Tuning a minibinder against MutT3

The surface this binder covers on MutT3, from Euzebya pacifica, is an exposed beta-strand edge with helices on either side, mixing hydrophobic patches with arginines. The 75-residue starting design lays its third strand along that edge and its first helix beside it. Every structure and binding effect here is computed, not measured.

Target sequence: MNEPQDTPAGLSPTMTTMSAPLPFGAAGLLLVATDGDHARMLLARRNSNRSFPLSWSIPAGGMRQGESPIGCALREAREEIGSLPAHGVVSVITDTQHNGWTFHTVIAITRAAVPVVAAGVDRDEINTLRWVDADEGRHLNLHPGLRRVWERVSGRCDALVRRKRVIAP

Starting binder: MTIDEATSEAYQLFMSLPKSVYEMDAYRVVNKKGKPIPLKIRVERDEDGDINFPFFLVDGSSEEEPLPYDFLIEN

Predicted complex (target, then binder):
């Protein structure tokens, strides 16, 4: 209850009458499995006791002073999930609001959509983890901040997977 | 240093440069034994302003494959 780490992806000031102060912005980790015909992105359903309960987001939190978006996204994901699958960071997509507040989606590819269980010290923030493609994500109850960037982010992820398939003759 | 840590440092270095700079070669990748691998961490800003990390593969290997996560980055 007193955890200051309840700063999920998409805690956007535009979604509330009052914004939470995160002076350095926020970042979250989007794992993308590349072994299929389309990108499958790992989403985390928020637990019922959090703001926007049971909505779908990504592991995320507030950036610390001097922390890069990549460092923040990985730290927050490890706190919630524990061990991450083997991955490689390939993009940082930045959403900047009118007031200058930023949210960074850190895209990291994995080879396959292996099962992931919430096992970190903050695992109680996550109700369920699920690999979804772009169309599934579009129709889920996404956290408003994730909804704001979903088409841009999922489109980039599909382009990554499509490029891999084109290289194979 | 892990490749995640090197990628994070490359991001920070790149973002300290003028916005007119659209690309930078940051690091040469090495394995755990210090042997160079034919990959580099490259940082680019795309036309939407977002940051990408394409890797150069000097031997023609695919850039889309995840890098081994235990490589040390030569600086």
């Amino acid at each position: 209850m007193n955890e200051p780490q309840d700063t999920p992806a998409g805690l956007s000031p535009t979604m509330t009458t009052m914004s939470a102060p995160l002076p350095f912005g926020a970042a979250g980790l989007l794992l993308v499995a590349t072994d299929g015909d389309h990108a499958r992105m790992l989403l985390a359903r928020r637990n019922s006791n959090r703001s926007f309960p049971l909505s779908w987001s990504i592991p995320a939190g507030g950036m610390r002073q001097g922390e890069s978006p990549i460092g923040c996204a990985l730290r927050e994901a490890r706190e919630e999930i524990g061990s991450l699958p083997a991955h490689g960071v390939v993009s940082v997509i930045t959403d900047t609001q009118h007031n200058g507040w930023t949210f960074h989606t850190v895209i990291a590819i994995t080879r396959a959509a292996v099962p992931v269980v919430a096992a970190g010290v903050d695992r109680d923030e996550i109700n369920t983890l699920r690999w979804v493609d772009a169309d599934e994500g579009r129709h889920l109850n996404l956290h408003p901040g994730l909804r704001r960037v979903w088409e841009r982010v999922s489109g980039r992820c599909d382009a990554l997977v499509r490029r891999k398939r084109v290289i194979a003759p | 240093m892990t490749i995640d840590e090197a990628t994070s440092e490359a991001y920070q270095l790149f973002m300290s440069l003028p916005k007119s700079v659209y690309e930078m070669d940051a690091y040469r990748v090495v394995n755990k034994k210090g042997k160079p691998i034919p990959l580099k961490i490259r940082v680019e800003r795309d036309e939407d302003g977002d940051i990408n990390f394409p890797f150069f593969l000097v031997d023609g290997s695919s850039e889309e494959e995840p890098l081994p996560y235990d490589f040390l980055i030569e600086n």

Each round makes one or more swaps in the parent sequence, meaning the best binder so far.

Round 1 makes D4E and N52M, and predicted affinity increases relative to the parent sequence. In the first helix, E4 keeps the salt bridge to target R78 and the hydrogen bond to H87. In the third strand, M52 trades hydrogen bonds to target S91 and R156 for packing against R156. The pose also shifts, so neither swap gets sole credit. Both carry forward.

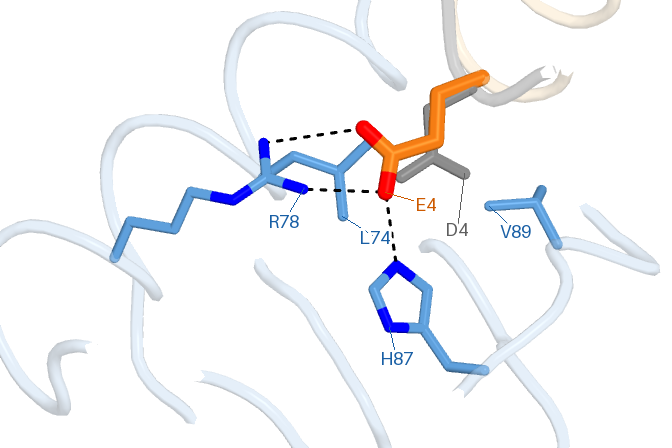
D4E near target L74, R78, H87 and V89, with the old side chain gray, the new one orange and target residues blue. Each close-up shows one of several predicted models, with close polar atoms joined by dashes; only those that persist from model to model count as bonds in the text.

In round 2, M24K renders the binder far less potent in the prediction. Neither residue at this first-strand position steadily touches the target, though binder D50 loses its hydrogen bond to the target's T94 backbone. Direct contacts don't explain the drop; the charge may disturb the binder's own fold.

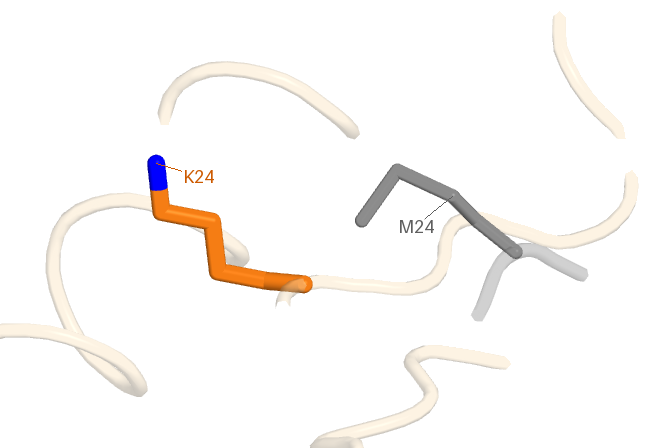
M24K, with the old binder laid onto the new pose and no target residue close enough to draw.

Round 3 combines I51A, F53Y and L72F, and in silico affinity declines sharply. The backbone hydrogen bonds at strand positions 51 and 53 survive, but the pose shifts. Where F53 lies against target I70, V89, V90 and S91, Y53 keeps only V90, and loop position 72 loses its faint contacts. A hydroxyl may suit this greasy patch poorly, though the swaps can't be separated.

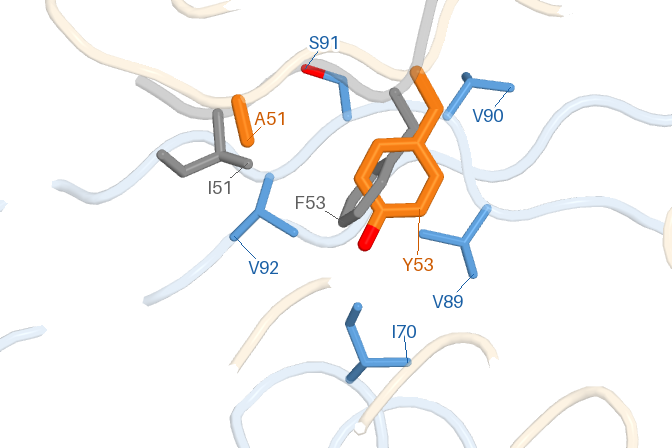
F53Y and I51A beside target I70 and V89 through V92.

Round 4 brings Y11W, Y69Q and N75L, and predicted affinity decreases steeply. The variant can't be placed reliably on the target. In the parent sequence, helix residue Y11 covers target P69, I70 and V92, loop residue Y69 rests on target I109, and N75 has no steady partner. Altering either tyrosine could spoil the fit.

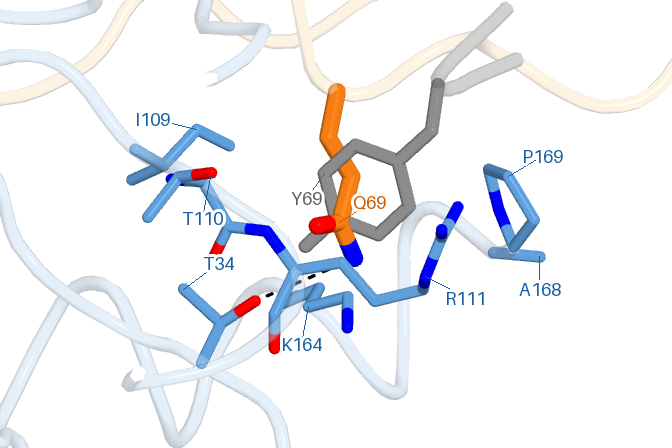
Y69Q near target T34, I109, T110, R111 and K164.

In round 5, P66Q makes the binder more potent, as modelled. This loop position merely goes from grazing target R165 to grazing I167, which explains little. Removing proline's backbone constraint may let the loop settle better. Q66 joins the parent sequence.

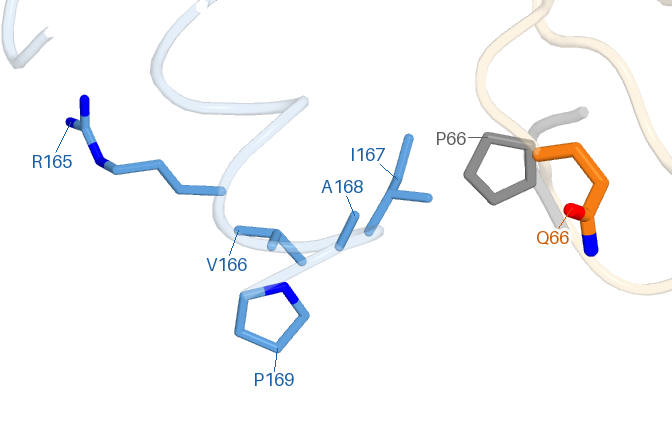
P66Q alongside target R165 through P169.

Round 6 is the reversion E4D, and computed affinity falls well below the parent sequence. D4 still touches target L74, pairs with R78 and even hydrogen bonds to H87, so the contacts don't account for it. This does isolate a preference for glutamate here, perhaps for its longer reach or its greater comfort in a helix.

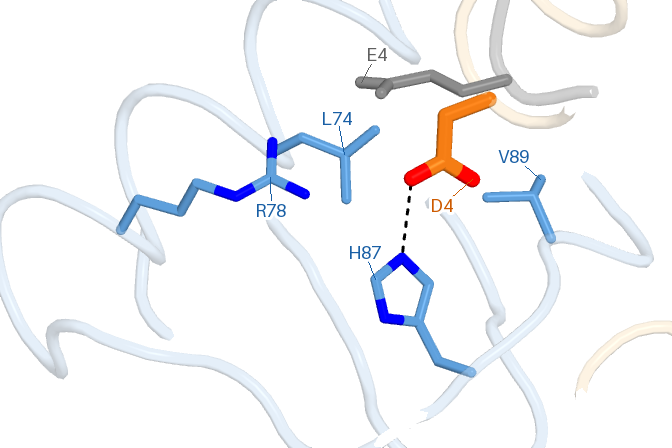
E4D beside target L74, R78, H87 and V89.

With D50W in round 7, expected affinity decreases greatly, and no dependable binding pose emerges. In the third strand, D50 touches target I93, hydrogen bonds to the T94 backbone and forms a salt bridge with R152. A bulky, neutral indole probably can't replace those polar links.

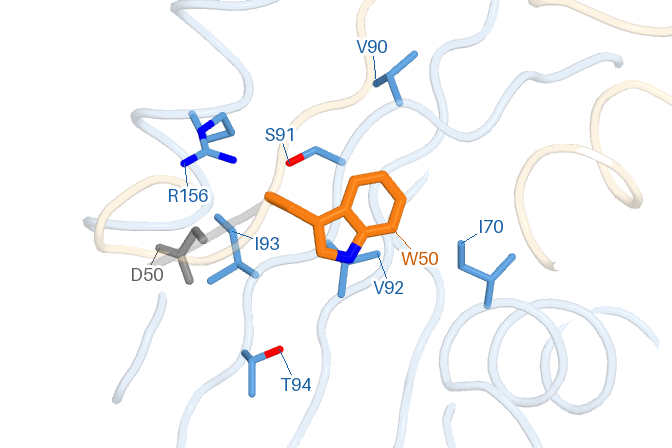
D50W near target V92, I93, T94 and R156.

Round 8 applies Y11R, Q66M and L67P, which render the binder far less potent in the model and leave its placement uncertain. Y11R puts a charge where a ring covers hydrophobic target residues. L67P stiffens the loop and removes a leucine lying against target K164 and I167, while Q66M alters a marginal contact. The blame can't be divided.

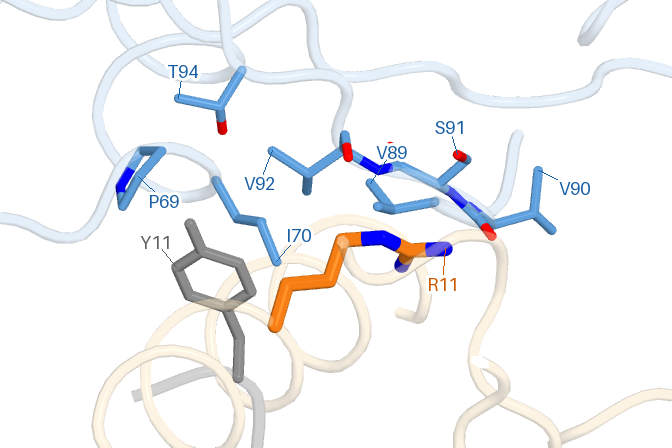
Y11R laid onto the earlier pose, near target P69, I70 and V92.

The round 9 variant has Q12Y and N75H, and its in silico affinity declines heavily. No trustworthy complex is found. Helix residue Q12 normally rests against target S68, and the terminal N75 only brushes target L84 and H87. Either new ring might crowd the interface, but such modest contacts leave the cause unclear.

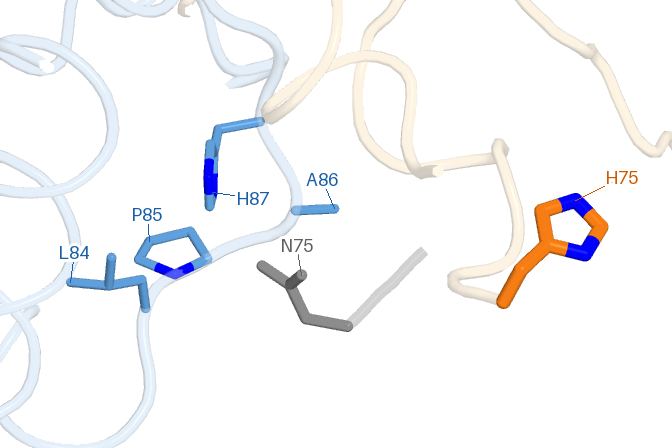
N75H laid onto the earlier pose, near target L84 through H87.

Following E4Q, Y11I and N75V in round 10, predicted affinity decreases markedly. Neutral Q4 loses the salt bridge to target R78 and all steady contact. I11 keeps target I70 but trades P69 and V92 for V89 and V90, and V75 just grazes A86. The pose shifts and binder S8 lets go of target S68, suggesting a helix that has slipped from its anchors.

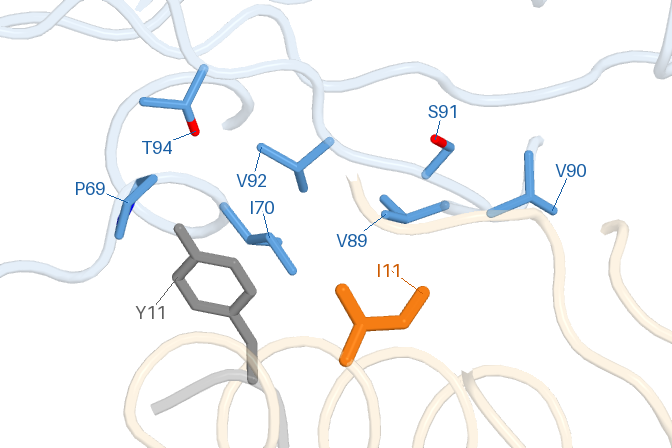
Y11I near target P69, I70, V89, V90 and V92.

Round 11's lone swap, Y69D, renders the binder much less potent by prediction, with no reliable pose. In the parent sequence, Y69 hydrogen bonds to target T34 and lies against H87, I109, T110 and R111. A short, charged aspartate presumably can't fill that space, even with an arginine nearby.

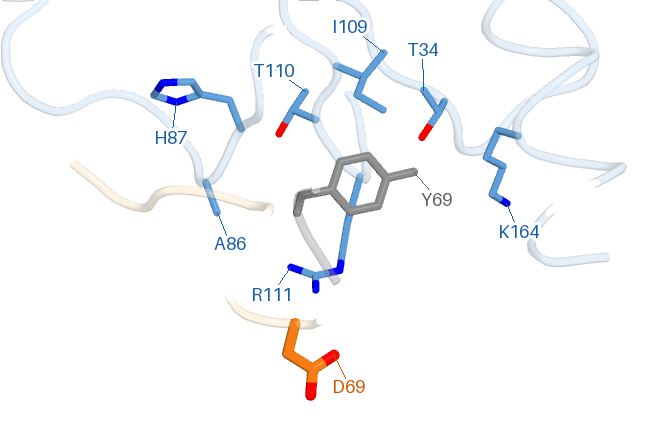
Y69D laid onto the earlier pose, near target T34, H87, I109 and R111.

Round 12 tries F53V, Q66W and L67Y, and computed affinity drops far below the parent sequence. V53 keeps the backbone pairing but touches only target V90, where phenylalanine spans I70 and V89 through V92. In the loop, W66 reaches target V90, while Y67 gives up K164 and I167. Lost hydrophobic coverage at 53 or 67 is a plausible cause.

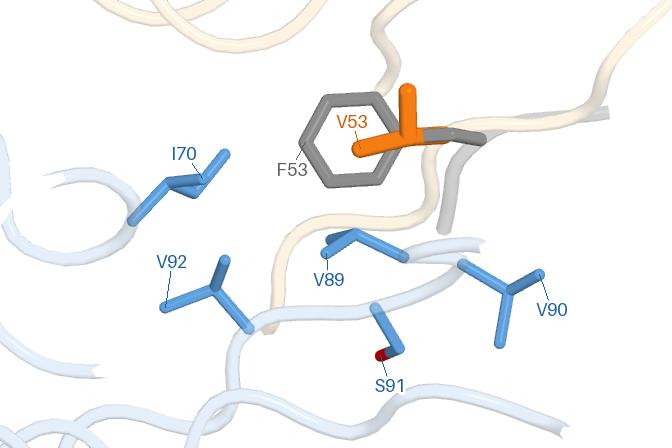
F53V beside target I70 and V89 through V92.

After E65K and L67F in round 13, modelled affinity decreases sharply. Reversing the charge at loop position 65 removes a salt bridge with target R163 and contact with I167. F67 moves from target K164 and I167 to I109, L160 and R163. Lysine probably suits this basic helix poorly, and the ring's new contacts don't rescue the pair.

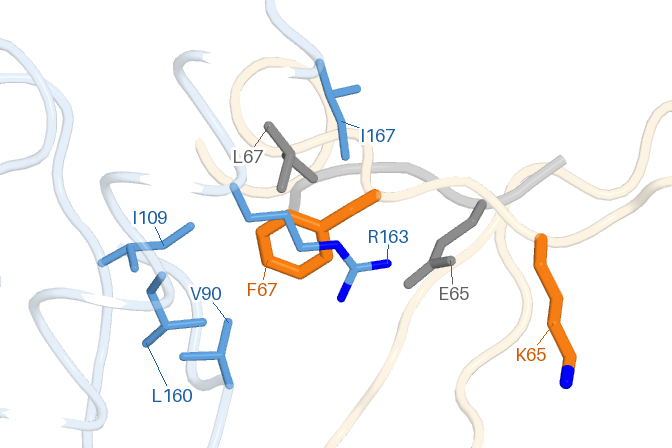
L67F and E65K, with the old binder laid onto the new pose, near target I109, L160, R163 and I167.

Round 14 introduces S8D, V29I and P54D, which make the binder more potent in the prediction. D8 retains serine's hydrogen bond to target S68 and contact with I70, and I29 stays off the interface. In the third strand, D54 adds a salt bridge to target R163 where proline had no steady partner. That is the most visible gain, though binder Y69 also resettles against target L160 and no swap is tested alone. All three carry forward.

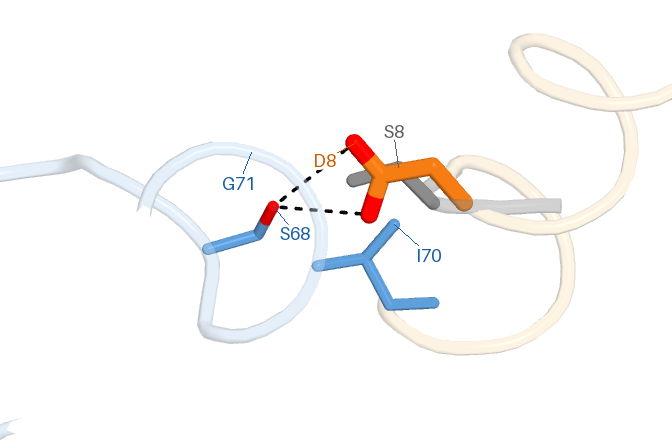
S8D beside target S68, I70 and G71.

Round 15 pairs E4K with D54P, and in silico affinity declines steeply. K4 still touches target L74 and H87, but sets a positive charge beside R78, while P54 forfeits the salt bridge to target R163. Both changes undo an acid–arginine pair, so both may contribute.

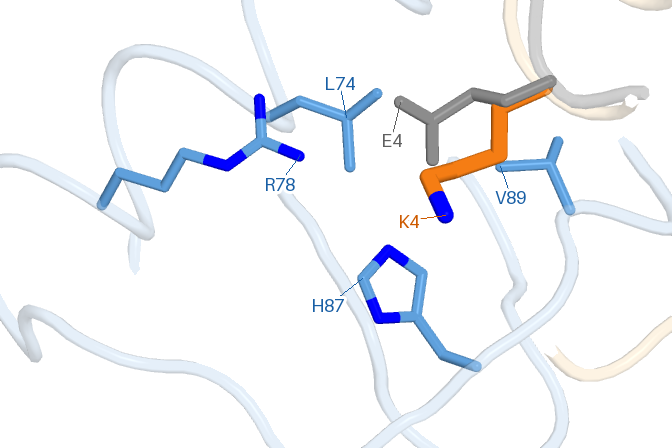
E4K beside target L74, R78, H87 and V89.

With F53H, L72K and I73L in round 16, predicted affinity decreases greatly and the pose becomes unreliable. Histidine is smaller and more polar than the phenylalanine covering target I70 and V90 through V92. L72 has only glancing contacts, but its loop neighbor I73 nestles among target A86, H87 and I109 through R111, where even an isomer might fit differently.

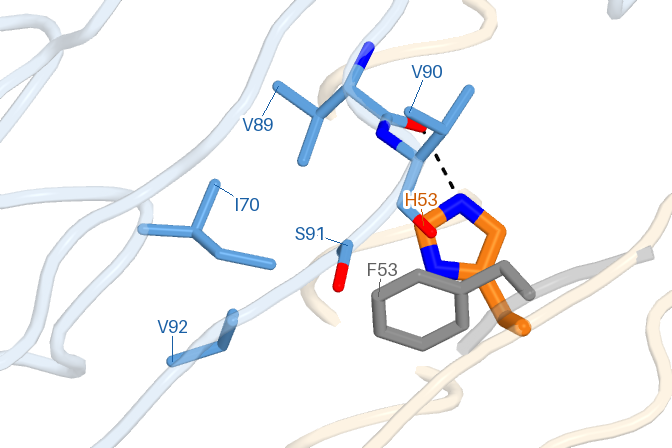
F53H near target I70 and V89 through V92.

In round 17, Y11R and I73G render the binder far less potent, as computed, and it can't be docked convincingly. Arginine again replaces the ring over target P69, I70 and V92, and glycine removes the side chain lying against target A86 and I109. Either loss of hydrophobic packing could be enough.

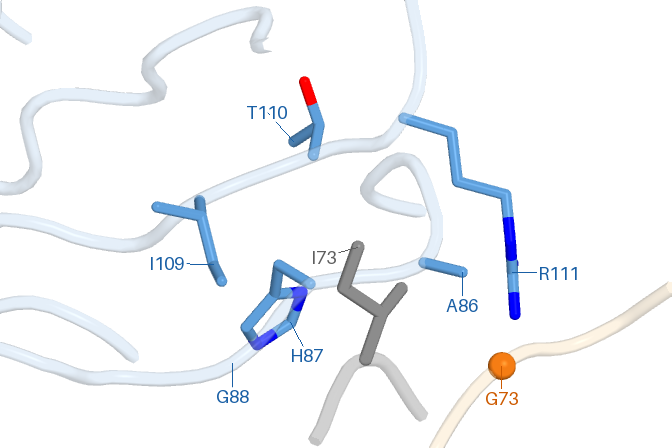
I73G laid onto the earlier pose, near target A86, H87, I109 and R111.

Round 18 makes D50N, F53Y and P68V, and in silico affinity falls far below the parent sequence. N50 only skims target T94 and R152, without aspartate's hydrogen bond or salt bridge. Y53 keeps just target V92 and loses its backbone pairing with V90, while V68 loses faint loop contacts. A loosened third strand is the likely explanation.

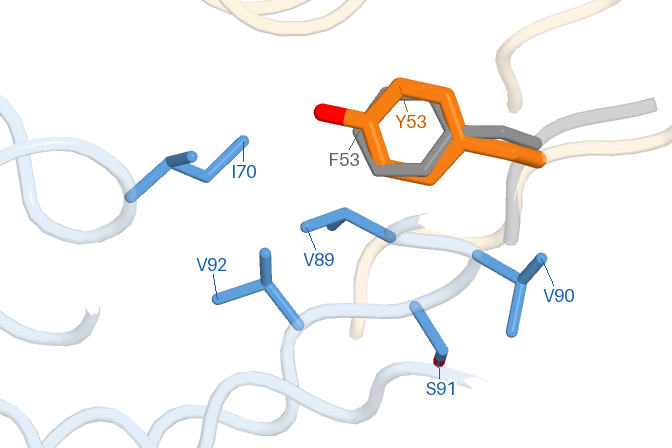
F53Y near target I70 and V89 through V92.

The best design overall comes from round 14 and carries D4E, S8D, V29I, N52M, P54D and P66Q. Its interface is confidently modelled, and its predicted affinity is far better than the starting design's.

Final binder: MTIEEATDEAYQLFMSLPKSVYEMDAYRIVNKKGKPIPLKIRVERDEDGDIMFDFFLVDGSSEEEQLPYDFLIEN

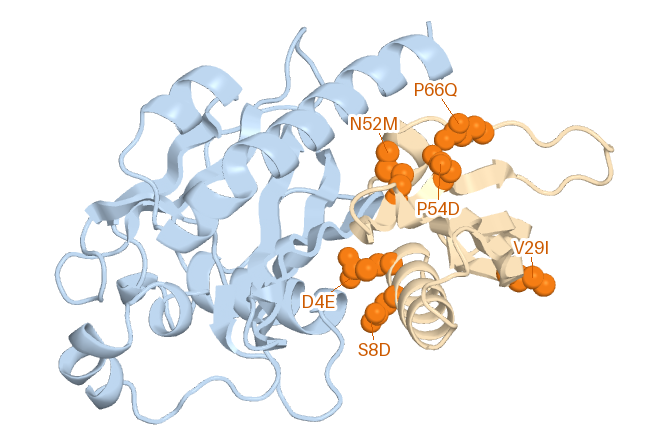
The final complex, with the target pale blue, the binder pale orange and side chains that differ from the start as orange spheres.

The predictions favor a binder that pairs its backbone with the target's strand edge, through positions 51 and 53, and covers the neighboring hydrophobic surface. Binder F53 and Y11 share the patch around target I70 and V92, while binder Y69 and I73 flank target I109. Of these four, only Y69 is tested alone, but every variant replacing any of them fares much worse.

Around that core, the models favor acids facing the target's arginines: binder E4 at R78, preferred over aspartate, D50 at R152 and D54 at R163. Binder M52 lies along the target helix bearing R156 and L160, and glutamine beats proline at loop position 66. The predictions argue against neutralizing or reversing those acids, putting small or charged side chains on the hydrophobic patches, and assuming that a position away from the interface, such as binder M24, is free to change.